Interviewer: The surface this nanobody covers is a mostly helical face of its target, a four helix bundle protein, along with part of a loop.

The target sequence is: MKEIIKNRTKKFASDCWKLCSKFPISREYNAYCNQLIRCSSSVGANYRAACRAKSTADFINKLKIVEEEADESMYFLELFSEITDKEKIEINRLHKEVNEILSIIVSSIKTIRSRTQKS

The starting nanobody is: QLQLVESGGGLVQAGGSMRLSCAASGTIDNYLMGWHRQAPGKQRELVARILEDVTAYDDSVKGRFTISRDNTKNTVYLQMNSLKVEDTAVYYCAALDIYSSDHKGDNDYWGQGTQVTVSS

Predicted structure:
Amino acid sequence: MKEIIKNRTKKFASDCWKLCSKFPISREYNAYCNQLIRCSSSVGANYRAACRAKSTADFINKLKIVEEEADESMYFLELFSEITDKEKIEINRLHKEVNEILSIIVSSIKTIRSRTQKS
Amino acid sequence: QLQLVESGGGLVQAGGSMRLSCAASGTIDNYLMGWHRQAPGKQRELVARILEDVTAYDDSVKGRFTISRDNTKNTVYLQMNSLKVEDTAVYYCAALDIYSSDHKGDNDYWGQGTQVTVSS
């Protein structure tokens, strides 16, 4: 499971850059692309850091960062869907992919917290 | 604190070729690297970008310019072919840290620029 999510999050980041490379270069849109590239890359980087966590508390904290970066990635994909008619199929695909990643992260946090509270 | 130094600019006749280099003071592995240019009386504009093996180009240079990187030398290149007078500009190298928590959307580091002049 951890290796599958590492690979999915890396692919997600690469695909977000590929999406951005298809848009016309303009001063106005470059800033939004830069922000998407940053947050989408951070999803995978922070997930890999979570996999090396030294404690359960550290693991949860790092997964919360992954959740935040995934949610921000969704925000910029939604923004692109509103401000351009281009690449809508790929924007929707990436939005669904990061939403699935987000759901997996949220479920993992819930499961770990439930087990910790029973103890 | 990444420092960027451009080189390779100069005078070239229209239709000619020129290669620009951007030497970085450290690793560029985690940076979105780009070339921008500023023509007289115009705003600085993005020309080409590269992250890993994925590139993007402004329509005005597509098919004529090629951006590439050599991570072992921490260097980015811009190969410019079929040069036109309108390509005359100061060319700047820029770097964006893709893992920065600062989501401002601007490049983090800029070079000082190198002049390219295309004569007819």
């Amino acid at each position: 499971m951890k290796e599958i999510i590492k690979n999915r999050t890396k692919k997600f980041a690469s695909d977000c850059w590929k999406l951005c490379s298809k848009f016309p270069i303009s001063r106005e849109y470059n800033a939004y692309c830069n922000q998407l590239i940053r947050c989408s890359s951070s999803v995978g980087a922070n997930y890999r850091a979570a996999c090396r966590a030294k404690s359960t508390a550290d693991f949860i904290n790092k997964l919360k960062i992954v959740e935040e970066e995934a949610d921000e990635s969704m925000y910029f994909l939604e923004l692109f869907s509103e401000i351009t008619d281009k690449e809508k199929i790929e924007i929707n695909r990436l939005h669904k992919e990061v939403n699935e990643i987000l759901s997996i992260i949220v479920s993992s946090i819930k499961t770990i917290r439930s087990r910790t509270q029973k103890s | 604190q990444l420092q960027l130094v451009e080189s390779g600019g100069g005078l070239v006749q229209a239709g000619g070729s020129m290669r620009l280099s951007c030497a970085a003071s450290g690793t560029i592995d985690n940076y979105l690297m780009g070339w921008h240019r500023q023509a007289p009386g115009k705003q600085r504009e993005l020309v080409a970008r590269i992250l890993e093996d994925v590139t993007a180009y402004d329509d005005s240079v597509k098919g004529r310019f090629t951006i590439s990187r050599d991570n072992t030398k921490n260097t980015v290149y811009l190969q410019m072919n079929s040069l036109k007078v309108e390509d005359t500009a100061v060319y700047y190298c820029a770097a964006l840290d893709i893992y920065s928590s600062d989501h401002k959307g601007d490049n983090d580091y800029w070079g000082q620029g190198t002049q390219v002049t295309v004569s007819s």

How do they meet?

Designer: The nanobody's CDR2 lies over the target's W17, K18 and S21. CDR3 follows the target helix carrying N34, I37, R38, S41 and A45, and the framework meets target loop residues I25 and R27. Numbering is sequential along each chain, with no antibody scheme. Every structure and outcome here reflects a computed view of the interface, not a measurement.

Interviewer: Call the best design so far the template. What does K104→S, in the nanobody's CDR3, do?

Designer: It gives a predicted gain and joins the template. Lysine and serine both only graze the target's Q35 and R38, so the contacts don't explain it. Removing a positive charge near that arginine may ease repulsion.

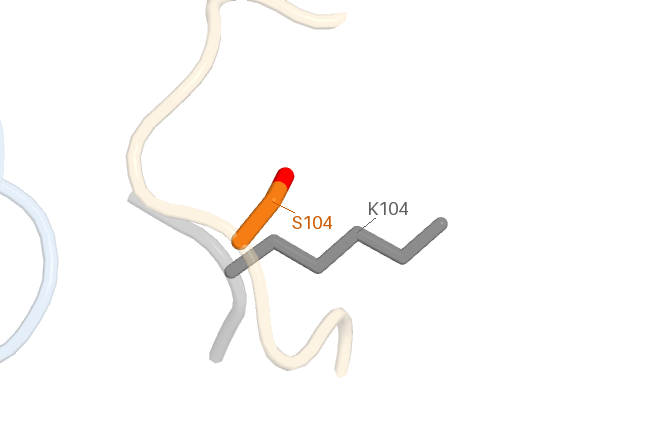
K104→S, with the old side chain gray and the new one orange; target residues, blue in close-ups, are too distant to appear here. In every panel, a dashed line is a polar contact in that particular model; the text goes by what most predictions agree on, which may be fewer bonds.

Interviewer: And D108→Q, in the same loop?

Designer: That mutant is strongly disfavored by the calculation. The aspartate forms a salt bridge with the target's R38, and with glutamine the nanobody has no reliable placement. A neutral amide probably cannot replace that charge pairing, and D108 stays.

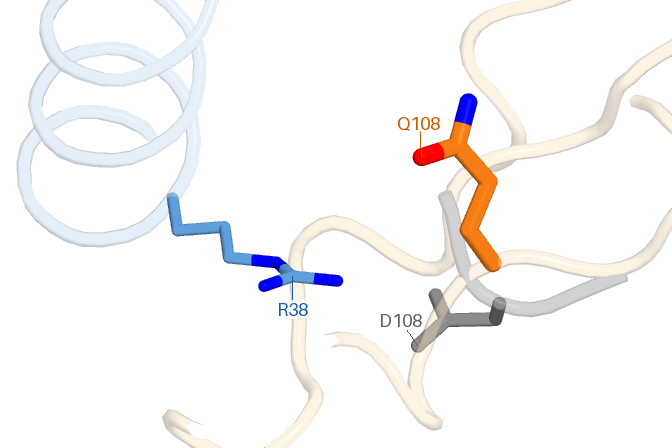
D108→Q laid onto the earlier design's pose, with target R38.

Interviewer: What about I98→V in CDR3?

Designer: The prediction is essentially unchanged, so the template keeps isoleucine. It rests against the target's I37 and S41, while valine, one carbon smaller, holds only I37. That small loss of reach appears tolerable.

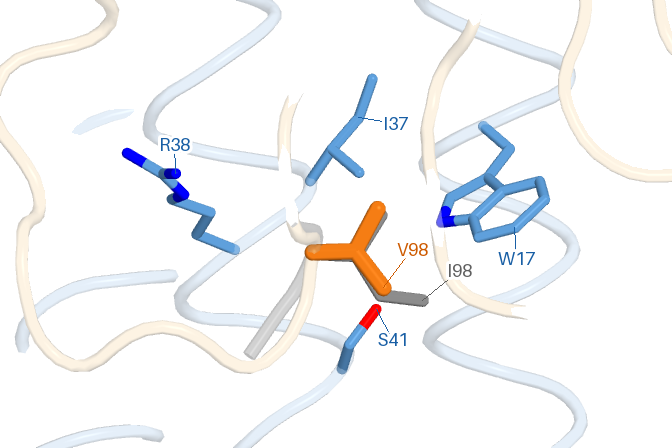
I98→V with target W17, I37, R38 and S41.

Interviewer: How does S100→Q, also in CDR3, fare?

Designer: It underperforms in silico and is dropped. Either side chain merely brushes the target's R38, leaving no clear explanation in the contacts. The longer glutamine might fit the loop less comfortably.

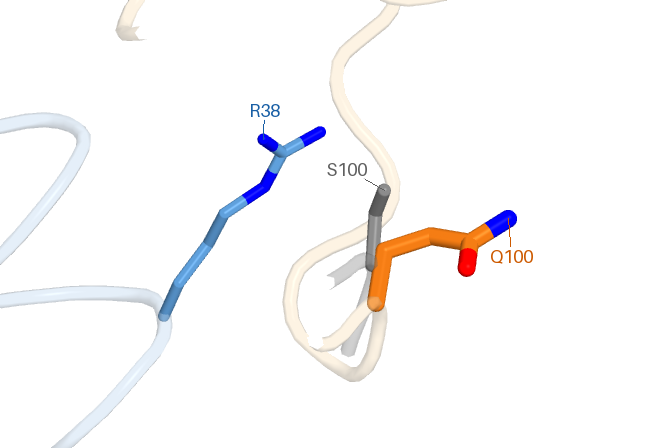
S100→Q with target R38.

Interviewer: Over in CDR2, what happens with R49→N?

Designer: Predicted binding is much weaker, so arginine remains. It lies against the target's W17 and hydrogen bonds to N34, whereas the mutant's pose is uncertain. Asparagine can hydrogen bond too, but is probably too short to serve both partners.

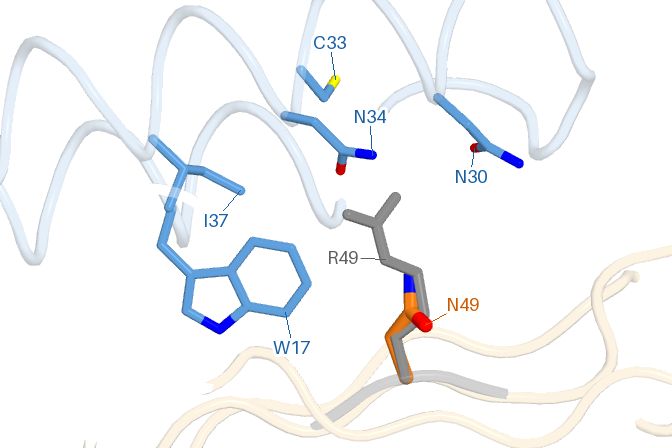
R49→N laid onto the earlier design's pose, with target W17, N30, C33, N34 and I37.

Interviewer: And the CDR3 substitution H103→Y?

Designer: A large predicted loss, and the template is unchanged. The histidine's backbone hydrogen bonds to the target's Q35, but with tyrosine no dependable arrangement emerges. Tyrosine has the same backbone, so I suspect its larger ring disturbs how the loop sits.

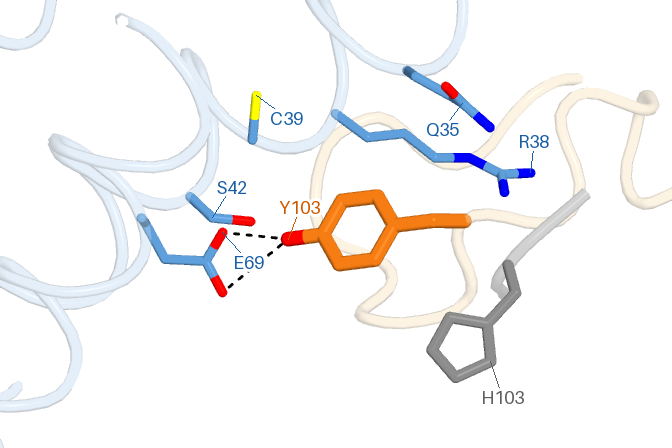
H103→Y with target Q35, R38, C39, S42 and E69.

Interviewer: What does Y99→E do in that loop?

Designer: It comes out behind in the prediction, so tyrosine stays. The ring covers the target's S41 and A45, while glutamate scarcely reaches A45. These small residues likely leave a shallow patch better suited to a broad ring than a flexible, charged side chain.

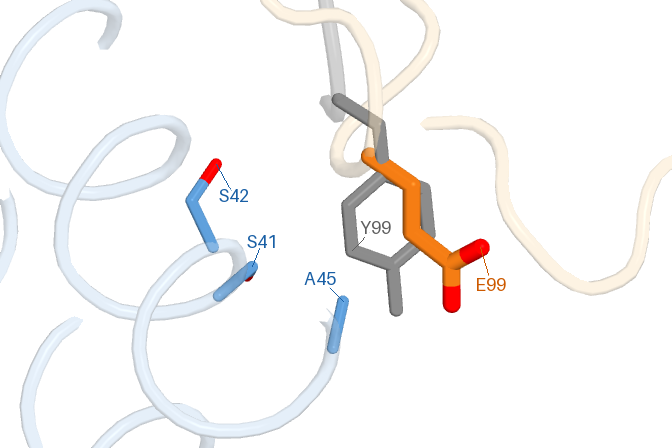
Y99→E with target S41, S42 and A45.

Interviewer: How about reversing a charge in CDR2, with E52→K?

Designer: This mutant outperforms the template in silico and replaces it. Glutamate has no lasting target contact, but lysine settles against the target's W17, plausibly because an aromatic face suits both its carbon chain and its positive charge. Meanwhile, the nanobody's R49 moves its hydrogen bond from target N34 to the backbone of target C20, and the nanobody's H103 gains packing against target R38. Those shifts may contribute.

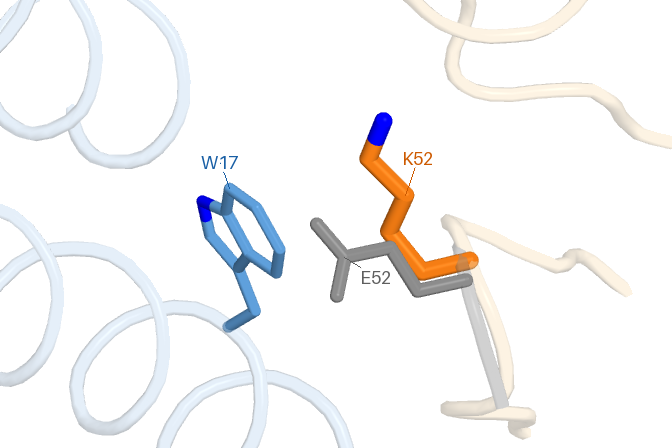
E52→K with target W17.

Interviewer: At the same position, what about K52→L?

Designer: It falls far behind in the prediction. Leucine loses the contact with the target's W17, and the nanobody's R49 returns from target C20 to N34. A hydrophobic side chain alone seems insufficient, and lysine is retained.

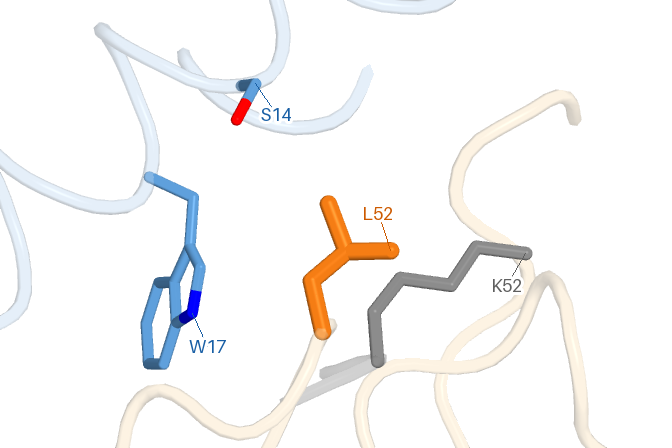
K52→L with target S14 and W17.

Interviewer: And an aromatic there, K52→Y?

Designer: The calculation strongly disfavors it, so K52 stays. Tyrosine makes no persistent contact with the target, and the nanobody's R49 again reverts to target N34. Of the residues compared here, only lysine engages the target's W17, which suggests that a long, positively charged side chain matters.

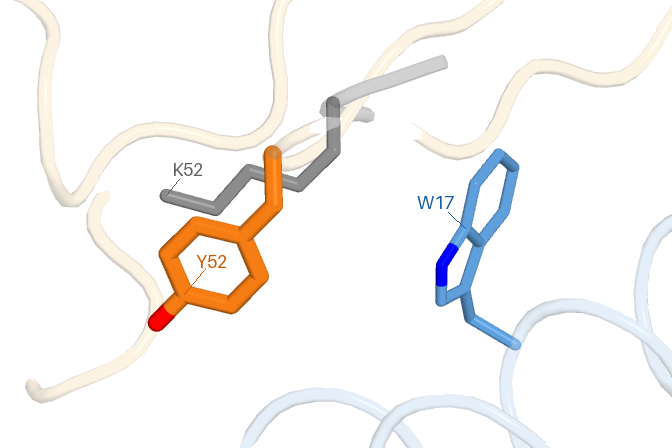
K52→Y with target W17.

Interviewer: What does L32→E do in CDR1?

Designer: Predicted binding is weaker, and leucine is kept. Although it contacts the target's W17 in the starting design, in this template it only skims N34 and I37, as does glutamate. The contacts don't distinguish them, but a charge beside the target's nonpolar I37 could be costly.

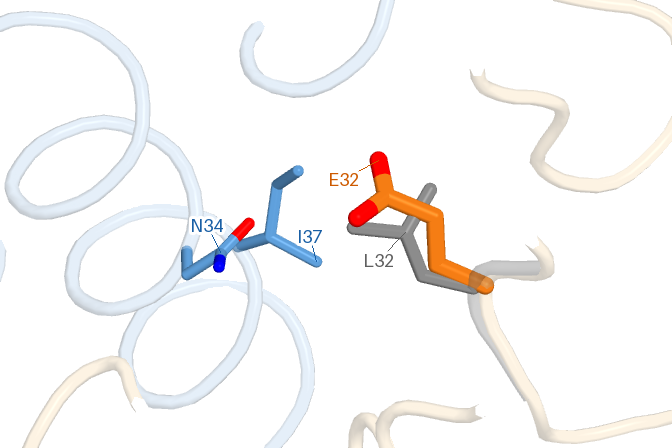
L32→E with target N34 and I37.

Interviewer: Back in CDR3, how does I98→D compare?

Designer: It underperforms by a wide margin in silico and is set aside. Isoleucine's packing against the target's I37 and S41 gives way to a complex with no well-defined pose. Valine is tolerated here, so the likely problem is putting a carboxylate, which prefers water, against a hydrophobic side chain.

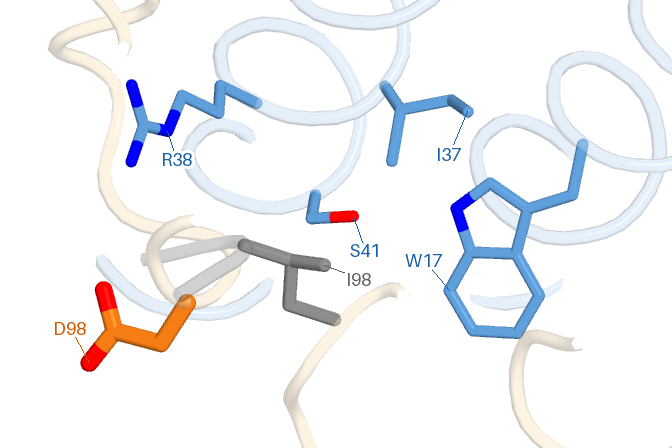
I98→D laid onto the earlier design's pose, with target W17, I37, R38 and S41.

Interviewer: And N107→W, further along CDR3?

Designer: It is favored by the calculation and enters the template. Asparagine has no consistent target contact, and tryptophan touches the target's N34 only lightly. However, the nanobody's H103 gains a hydrogen bond to target E69, so the benefit may be indirect, with the bulky ring adjusting the loop's position.

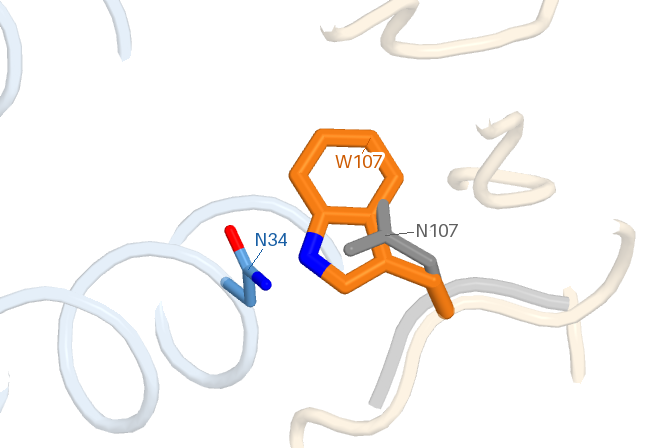
N107→W with target N34.

Interviewer: What about swapping isomers in CDR3, with I98→L?

Designer: That is a predicted loss, so isoleucine stays. Leucine keeps the target's S41 and adds a backbone hydrogen bond to S42, but gives up I37. The nanobody's R44 gains a backbone hydrogen bond to target R27, and its Y99 reaches target S42, while its A56 leaves target I25 and its H103 loses packing against target R38 and C39. Isoleucine and valine both branch next to the backbone, a shape that may fit target I37 better.

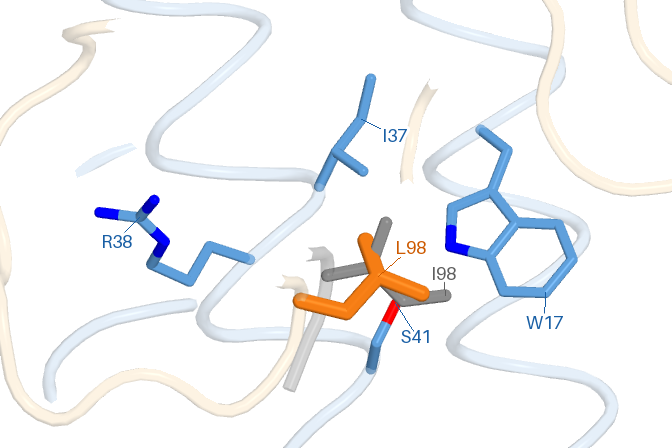
I98→L with target W17, I37, R38 and S41.

Interviewer: How does G105→Q fare in the same loop?

Designer: It is disfavored by the calculation, and glycine remains. Glutamine preserves the backbone hydrogen bond to the target's N34 and adds packing against A31 and Q35, and the nanobody's R44 bonds to target R27. Yet the nanobody's A56 loses target I25, and its H103 no longer rests on target R38 and C39. Making room for a side chain may shift the interface at a cost that outweighs the new contacts.

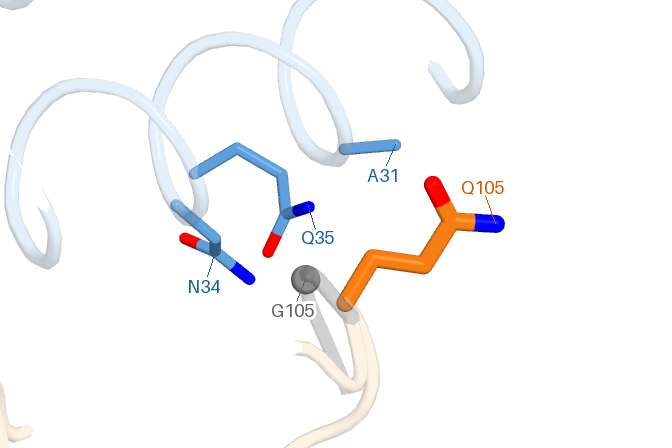
G105→Q with target A31, N34 and Q35.

Interviewer: And D102→S, also in CDR3?

Designer: It comes out about level in the prediction and isn't carried forward. The aspartate's backbone hydrogen bonds to the target's R38, which serine only grazes. The nanobody's H103 also loses its packing against target R38 and C39 and its bond to E69. The contacts don't explain why these losses cost so little.

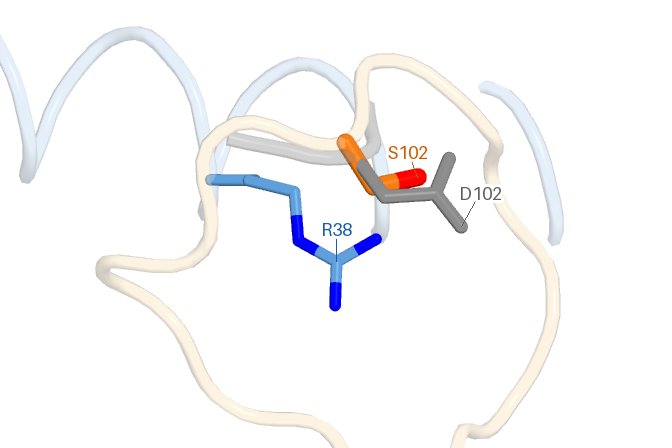
D102→S with target R38.

Interviewer: What does the CDR2 substitution D58→M do?

Designer: Predicted binding is about the same, so the template keeps aspartate. Both side chains lie against the target's I25, and making this contact more hydrophobic brings no evident advantage.

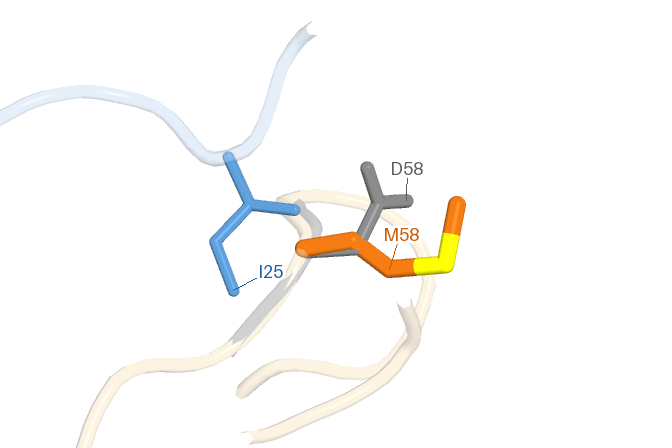
D58→M with target I25.

Interviewer: Which design ranks highest overall?

Designer: The one carrying K104→S, E52→K and N107→W. It comes out far ahead of the starting nanobody in the prediction, with a confidently modelled interface.

Its sequence is: QLQLVESGGGLVQAGGSMRLSCAASGTIDNYLMGWHRQAPGKQRELVARILKDVTAYDDSVKGRFTISRDNTKNTVYLQMNSLKVEDTAVYYCAALDIYSSDHSGDWDYWGQGTQVTVSS

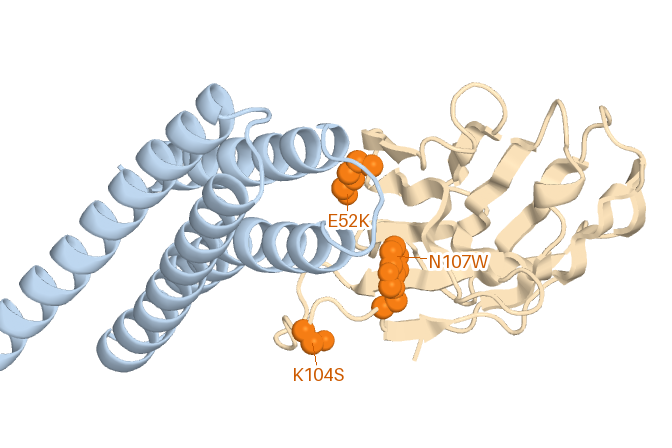
The whole final complex, with the target pale blue, the nanobody pale orange and the side chains that differ from the start as orange spheres.

Interviewer: So what does this target want from a binder?

Designer: The predictions favor an interface built around the target's W17 and R38. On the W17 side, they prefer long, positive side chains on the nanobody: K52 against the ring, beside L51, and R49 reaching the backbone of target C20. At target R38, they favor a salt bridge from the nanobody's D108, accompanied by CDR3 backbone hydrogen bonds, with serine preferred to lysine at nanobody position 104.

Along that target helix, they favor isoleucine or valine at nanobody position 98 against target I37, and the nanobody's Y99 over target S41 and A45. The nanobody's H103 reaches target E69 and E72, while its G105 and W107 may help the loop sit well. Its positions 58 and 102 tolerate the alternatives compared.

On the nanobody, the predictions argue most strongly against neutralizing D108, shortening R49, replacing K52 with leucine or tyrosine, enlarging H103 to tyrosine, or putting aspartate at 98. They also disfavor glutamate at 32 or 99, leucine at 98, and glutamine at 100 or 105, even where the new side chain adds contacts.